Interviewer: Which surface of the target, a toxin from Bacteroidota, does this 75-residue minibinder cover? Here are the sequences.

Target: MKYEFTTTDDFDKEFKSLRKKYKTLNDDLKKLMSAIENGKDGGVDLGGGFKKIRMKITAKNKGKSGGARVITYETIVNIEEMLVSFVSIYDKSEYENINIDILKDNLGV

Starting binder: MSDDEKDKYEVILTLLLAANDGGESPFSIRFYSKDEDDEDFNYLNSLMDQYRVDGTITKEEAVQKIIDFIEEKLQ

In silico complex, binder last:
């Protein structure tokens, strides 16, 4: 399976904002992308192609449960390719849940 | 350039730098626009395909060309 990654405008803004607070976030996202490619992301299926994945924020030094949550949307491009869209990212300590109905409307799904 | 476009390019630069610095991540990045016919994103996706699909340029060459393009846009 080949993976391609993309981001939504909402993710871009949220990631930039969170990175100002946590300077390790670039490396943390790289590690998450590797975990996704290896099938080791531990993500929870939210239905409709959405997943919620725990991402460690190394600068917080609290492990994955105290880190960020990343919402992804997975699209099968063909039998050999998967497109993973990063839709949202938020600090778990600041938000408990995300409204996936809003995310579905933004993506037109 | 709009703030949304600037934010997109800054995040993309972040992902490219992380992928390039690690040297171990073989993933590609797809530039997706809601408008679908964005000529700039089509060009950038073509660079990724030249590296990943065609093998006619290296990862480092594709990443550098994308960075150069984005830096010109951000000026």
């Amino acid at each position: 399976m080949k993976y391609e990654f993309t981001t939504t405008d909402d993710f871009d803004k949220e990631f930039k904002s969170l990175r100002k607070k946590y300077k390790t976030l670039n490396d943390d996202l790289k590690k998450l992308m590797s975990a996704i490619e290896n099938g080791k992301d531990g993500g929870v299926d939210l239905g409709g192609g959405f997943k919620k994945i725990r991402m460690k924020i190394t600068a917080k030094n609290k492990g994955k449960s105290g880190g960020a949550r990343v919402i992804t949307y997975e699209t099968i491009v063909n039998i050999e390719e998967m497109l993973v869209s990063f839709v949202s990212i938020y600090d778990k300590s600041e938000y408990e849940n995300i409204n996936i109905d809003i995310l579905k409307d933004n993506l037109g799904v | 350039m709009s703030d949304d476009e600037k934010d997109k390019y800054e995040v993309i630069l972040t992902l490219l730098l992380a992928a390039n610095d690690g040297g171990e991540s073989p993933f590609s990045i797809r530039f997706y626009s809601k408008d679908e016919d964005d000529e700039d994103f089509n060009y950038l996706n073509s660079l990724m395909d030249q590296y990943r699909v065609d093998g006619t340029i290296t990862k480092e060459e594709a990443v550098q060309k994308i960075i150069d393009f984005i830096e010109e846009k951000l000026q």

Designer: It covers a strand near the target's N-terminus and two neighbouring helices. The binder's first helix lies against those helices, a loop pairs with the strand, and its second helix adds salt bridges. All structures and outcomes here come from computational prediction, with no laboratory measurement behind them. Each trial edits the best binder so far, called the parent.

Interviewer: The first edit is p.Asp38Asn, at a loop position with no lasting target contact. What happens?

Designer: Predicted affinity increases, and the edit is carried forward. Asn38 also stays clear of the target, although binder Thr14 gains a hydrogen bond to target Asn26. The contacts do not explain how removing this distant charge helps.

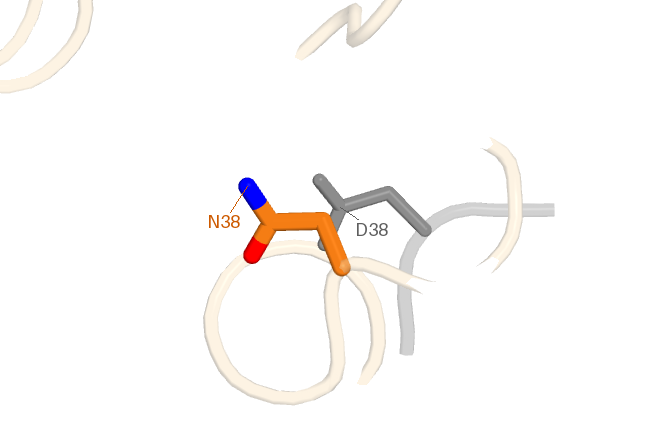
Close-up of p.Asp38Asn, with the old side chain gray and the new one orange; target residues, blue in other close-ups, are too distant to appear. In every panel, a dashed line is a polar contact in that particular model; the description keeps to bonds found in a majority of the models.

Interviewer: Binder Lys8, in the first helix, hydrogen-bonds to target Thr7 and forms salt bridges with Asp9 and Asp12. What about p.Lys8Ile?

Designer: The design is far less likely to bind, by the model, and cannot be placed reliably on the target. Isoleucine offers neither a charge nor a side-chain hydrogen bond, probably leaving this acidic patch without a partner.

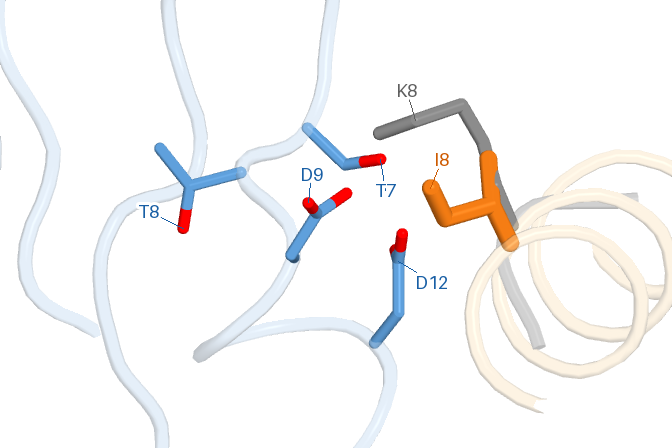
The p.Lys8Ile variant laid onto the parent's pose, with target Thr7, Thr8, Asp9 and Asp12.

Interviewer: And p.Val11Leu, where the valine rests against target Phe11, Asp12 and Phe15?

Designer: Predicted affinity is much lower, with no dependable binding arrangement. Leucine is also hydrophobic but reaches farther, which suggests little spare room between these helices.

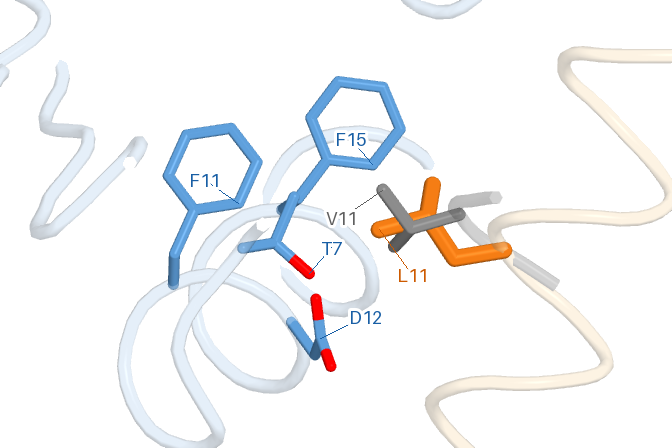
The p.Val11Leu edit beside target Thr7, Phe11, Asp12 and Phe15.

Interviewer: In the binder's loop, Phe27 lies against target Tyr3, Phe5 and Met33. What does p.Phe27Gln do?

Designer: It is predicted to boost binding greatly, giving a new parent. Gln27 hydrogen-bonds to the backbone of target Tyr3, and its own backbone bonds to Glu37. The backbones of binder Leu15 and Leu17 also gain bonds to target Lys30. A flexible amide may suit the strand's exposed backbone while letting the helix settle differently.

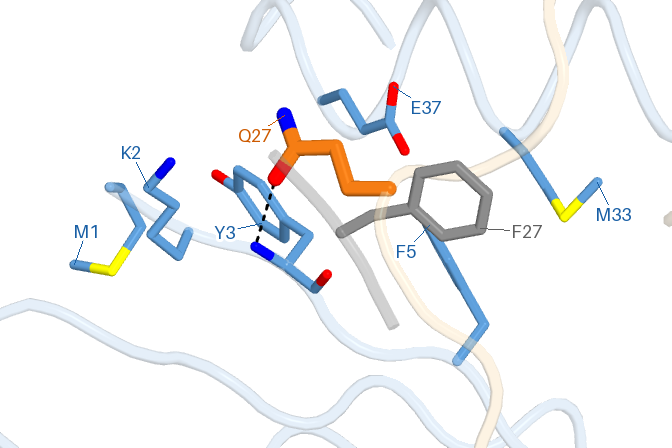
The p.Phe27Gln edit among target Tyr3, Phe5, Met33 and Glu37.

Interviewer: What if p.Gln27Tyr replaces that glutamine, with its bonds to target Tyr3 and Glu37?

Designer: The modelled interaction gets much weaker, so glutamine stays. Tyrosine leans on target Phe5, Met33 and Glu37, but the glutamine's hydrogen bonds disappear, as do both new bonds to Lys30. Gains elsewhere, including a salt bridge from binder Asp21 to target Lys30, apparently fail to compensate.

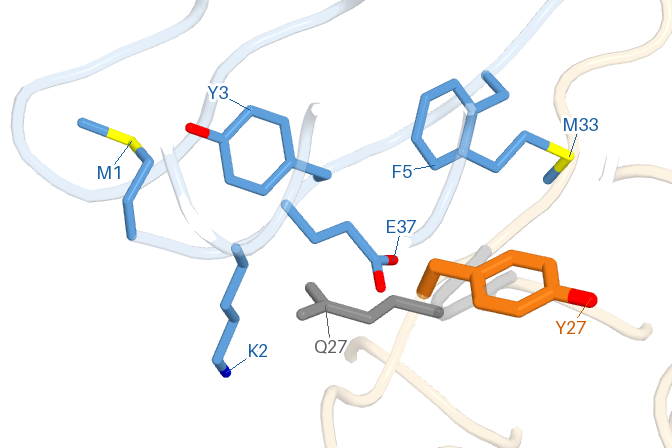
The p.Gln27Tyr edit with target Tyr3, Phe5, Met33 and Glu37.

Interviewer: Next door, binder Ser28 hydrogen-bonds to target Glu4 and pairs backbones with Phe5. How does p.Ser28Tyr fare?

Designer: Predicted affinity decreases sharply. Backbone pairing survives and tyrosine still touches Glu4, but without the hydrogen bond. Binder Leu15 and Leu17 lose their bonds to target Lys30 too. Serine's short reach probably positions its hydroxyl better.

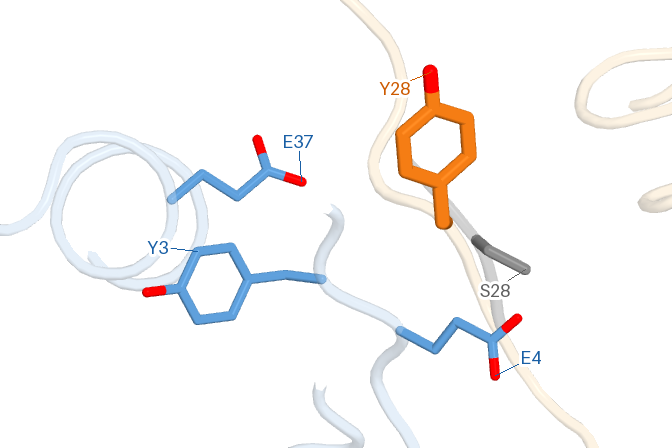
The p.Ser28Tyr edit near target Tyr3, Glu4 and Glu37.

Interviewer: Suppose p.Ala18Ser accompanies p.Ser28Tyr. The alanine, in the first helix, only grazes target Lys30, while Ser28 holds Glu4 and Phe5.

Designer: By the model, this pair is far less likely to bind than the parent. No reliable complex emerges, so contacts cannot apportion the loss, though the tyrosine is already costly alone.

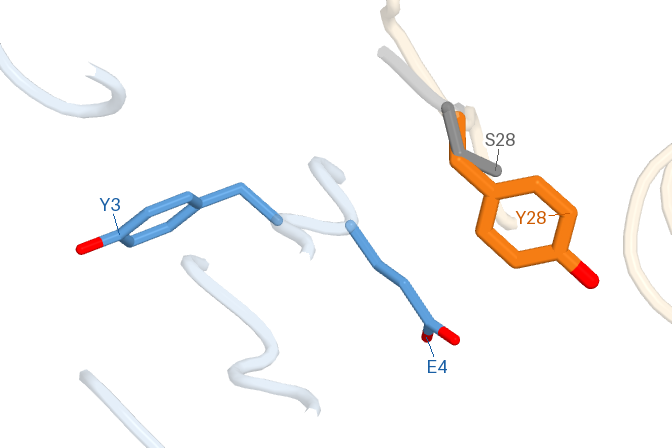
The p.Ser28Tyr edit of the pair, with target Tyr3 and Glu4.

Interviewer: Binder Ala19 just brushes target Asp27 and Lys30. What comes of p.Ala19Lys?

Designer: Predicted affinity is essentially unchanged, and the parent stays. Lysine makes the same glancing contacts without forming a salt bridge to Asp27, perhaps because it sits at the rim of the interface.

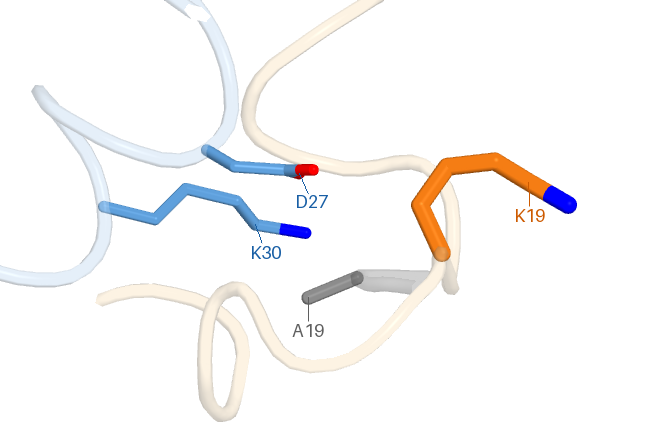
The p.Ala19Lys edit beside target Asp27 and Lys30.

Interviewer: Back at the serine bonded to target Glu4 and Phe5, what about p.Ser28Thr?

Designer: This edit is predicted to diminish binding. Threonine keeps the backbone pairing but, like tyrosine, loses the hydrogen bond to Glu4. Binder Pro26 also comes away from target Phe5 and Met33. Having a hydroxyl seems insufficient when extra bulk comes with it.

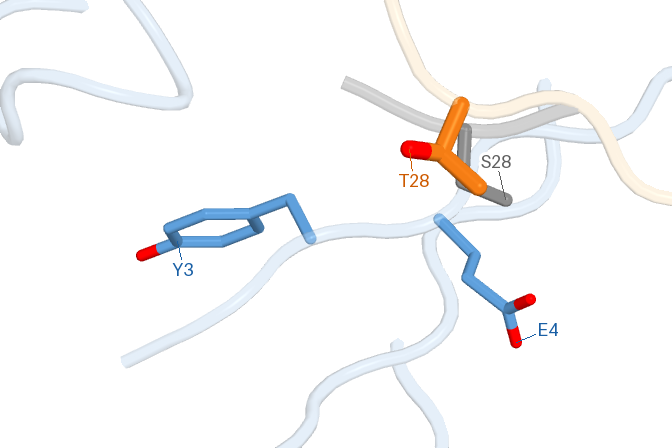
The p.Ser28Thr edit next to target Tyr3 and Glu4.

Interviewer: The next trial combines p.Thr14Asp and p.Gln27Phe. The helix's threonine touches target Asn26, and the glutamine bonds to Tyr3 and Glu37. What is the result?

Designer: The modelled interaction gets stronger, and both edits enter the parent. Asp14 still touches Asn26, while Phe27 nestles against target Phe5, Lys30, Met33 and Glu37. Binder Leu15 and Leu17 lose their bonds to Lys30, but binder Asp21 no longer sits near the like-charged target Asp27. Broader packing and less repulsion may contribute, although this trial cannot separate the edits.

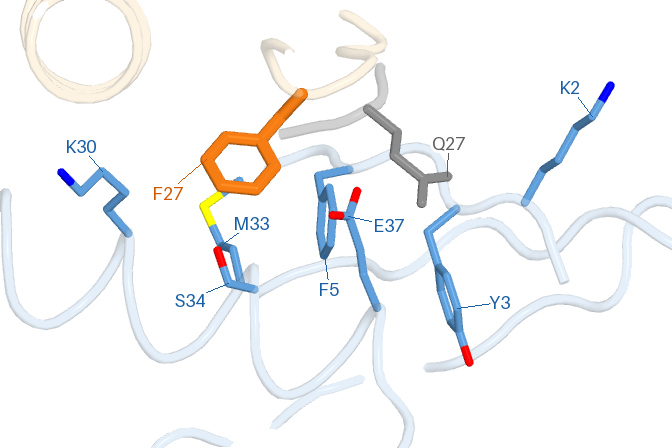
The p.Gln27Phe edit amid target Phe5, Lys30, Met33 and Glu37.

Interviewer: Binder Leu15 sits against target Leu29 and Met33. What follows from p.Leu15Tyr?

Designer: A large drop in predicted affinity, with no trustworthy placement of the binder. This hydrophobic patch probably cannot accommodate a larger, rigid ring with a polar tip.

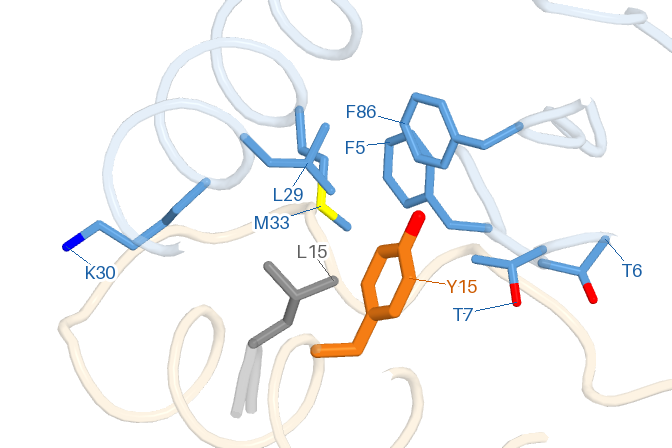
The p.Leu15Tyr variant laid onto the parent's pose, with target Phe5, Leu29, Met33 and Phe86.

Interviewer: Binder Ala18 now hydrogen-bonds through its backbone to target Lys30. What does p.Ala18Ser do alone?

Designer: The design becomes much less likely to bind, by the model, and its position is uncertain. Serine could make the same backbone bond, so that contact does not explain the loss. Its weaker preference for helices may matter.

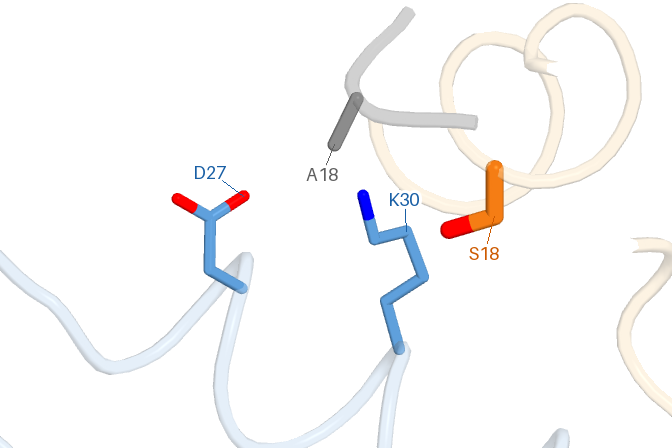
The p.Ala18Ser variant laid onto the parent's pose, near target Asp27 and Lys30.

Interviewer: And p.Ile29Met, at a loop residue in only faint contact with target Glu4, Phe5 and Met33?

Designer: Predicted affinity is far lower, and no convincing complex forms. Such light contacts say little about why, but branched isoleucine may help keep the loop extended for strand pairing.

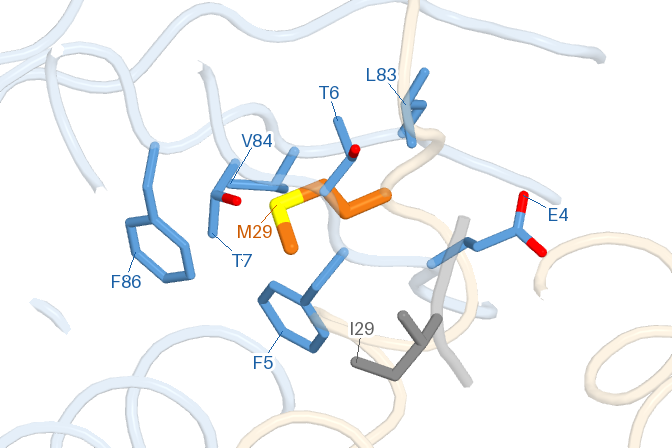
The p.Ile29Met variant laid onto the parent's pose, with target Glu4, Phe5, Leu83 and Phe86.

Interviewer: Farther along, binder Phe31 scarcely reaches target Thr6. How about p.Phe31Pro?

Designer: It is predicted to diminish binding severely, leaving no clear docking arrangement. Proline removes both the aromatic ring and a backbone hydrogen-bond donor, and could distort the loop beside the paired segment.

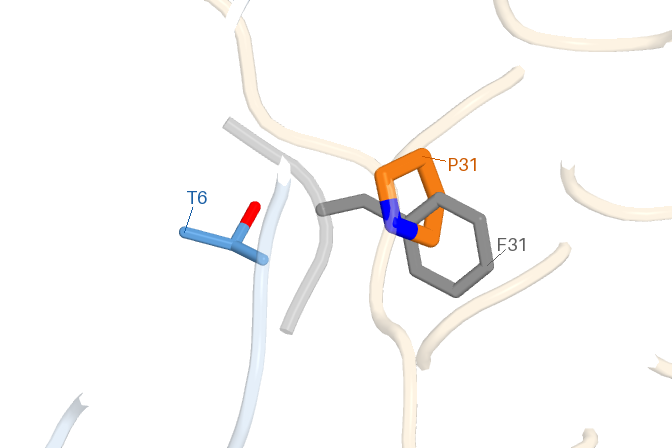
The p.Phe31Pro edit beside target Thr6.

Interviewer: What about p.Ala18Ser together with p.Phe27Gln? The alanine's backbone bonds to target Lys30, and the ring covers Phe5, Lys30, Met33 and Glu37.

Designer: The modelled interaction gets weaker, and neither edit is kept. Ser18 retains the backbone bond and Gln27 bonds to target Tyr3 and Glu37, but binder Asp14 leaves target Asn26. Reduced packing may be responsible. The loss is milder than with p.Ala18Ser alone, suggesting that serine's cost depends on its context.

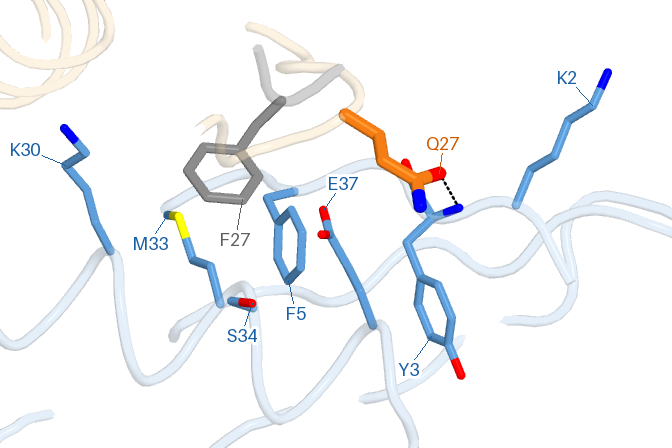
The p.Phe27Gln edit of the pair, with target Tyr3, Phe5, Lys30, Met33 and Glu37.

Interviewer: Binder Tyr32 also skims target Thr6. What does p.Tyr32Pro bring?

Designer: Predicted affinity decreases steeply, and the binder has no well-defined place on the target. As at position 31, a change in loop shape seems a likelier cause than losing so slight a contact.

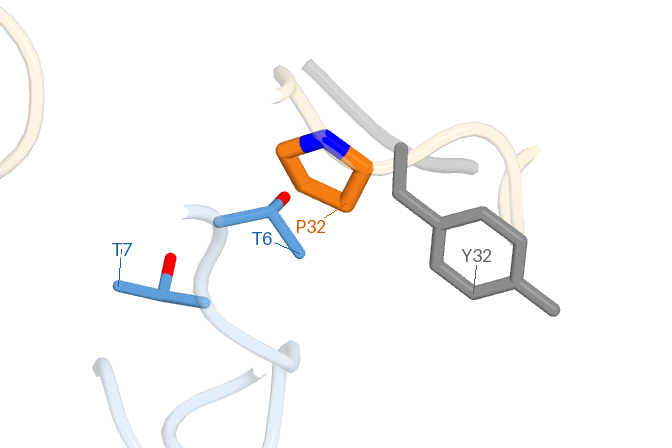
The p.Tyr32Pro variant laid onto the parent's pose, with target Thr6 and Thr7.

Interviewer: And p.Phe27Gln alone in this parent, replacing the ring against target Phe5, Lys30, Met33 and Glu37?

Designer: Predicted affinity is lower, so phenylalanine stays. Gln27 again bonds to target Tyr3 and Glu37, and binder Ser28 regains its hydrogen bond to target Glu4. The same edit is strongly favored when the binder has Thr14 instead of Asp14, so the two positions appear coupled. The contacts do not reveal how.

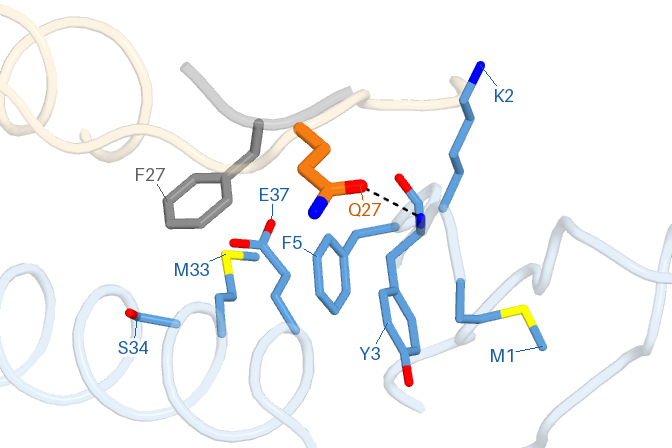
The p.Phe27Gln edit near target Tyr3, Phe5, Met33 and Glu37.

Interviewer: Which design comes out best overall?

Designer: The one carrying p.Thr14Asp and p.Asp38Asn, with its original Phe27 restored. Its predicted affinity is far higher than the starting binder's, and its interface is modelled with confidence.

Final binder: MSDDEKDKYEVILDLLLAANDGGESPFSIRFYSKDEDNEDFNYLNSLMDQYRVDGTITKEEAVQKIIDFIEEKLQ

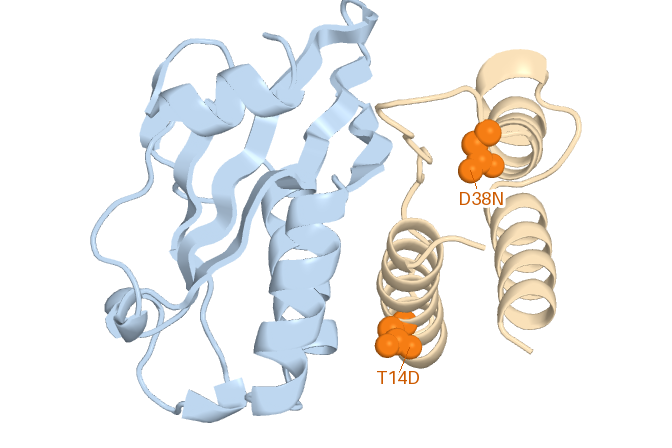
The whole final complex, with the target pale blue, the binder pale orange and the side chains changed from the start as orange spheres.

Interviewer: So what does this target want from a binder?

Designer: The predictions favor complementary charges around closely fitted hydrophobic side chains. On the first helix, that means Lys8 facing target Asp9 and Asp12, compact Val11 against target Phe15, and Leu15 against target Leu29 and Met33. Binder Asp4, Asp7 and Glu10 meet target lysines, and binder Arg30 and Arg52 meet target glutamates, though no trial tests those positions.

In the loop, they favor backbone pairing from binder Ser28 and Arg30 to target Phe5, with a small serine at 28 and isoleucine at 29. Binder positions 14 and 27 are best chosen together: phenylalanine at 27 with Asp14, glutamine with Thr14. Away from the interface, asparagine is preferred to aspartate at 38.

They disfavor replacing the binder's Lys8 with a hydrophobic residue, adding bulk at 11, 15 or 28, and placing serine at 18, tyrosine at 27, methionine at 29 or proline at 31 or 32. Even residues that hardly touch the target may hold the binder in the shape it needs.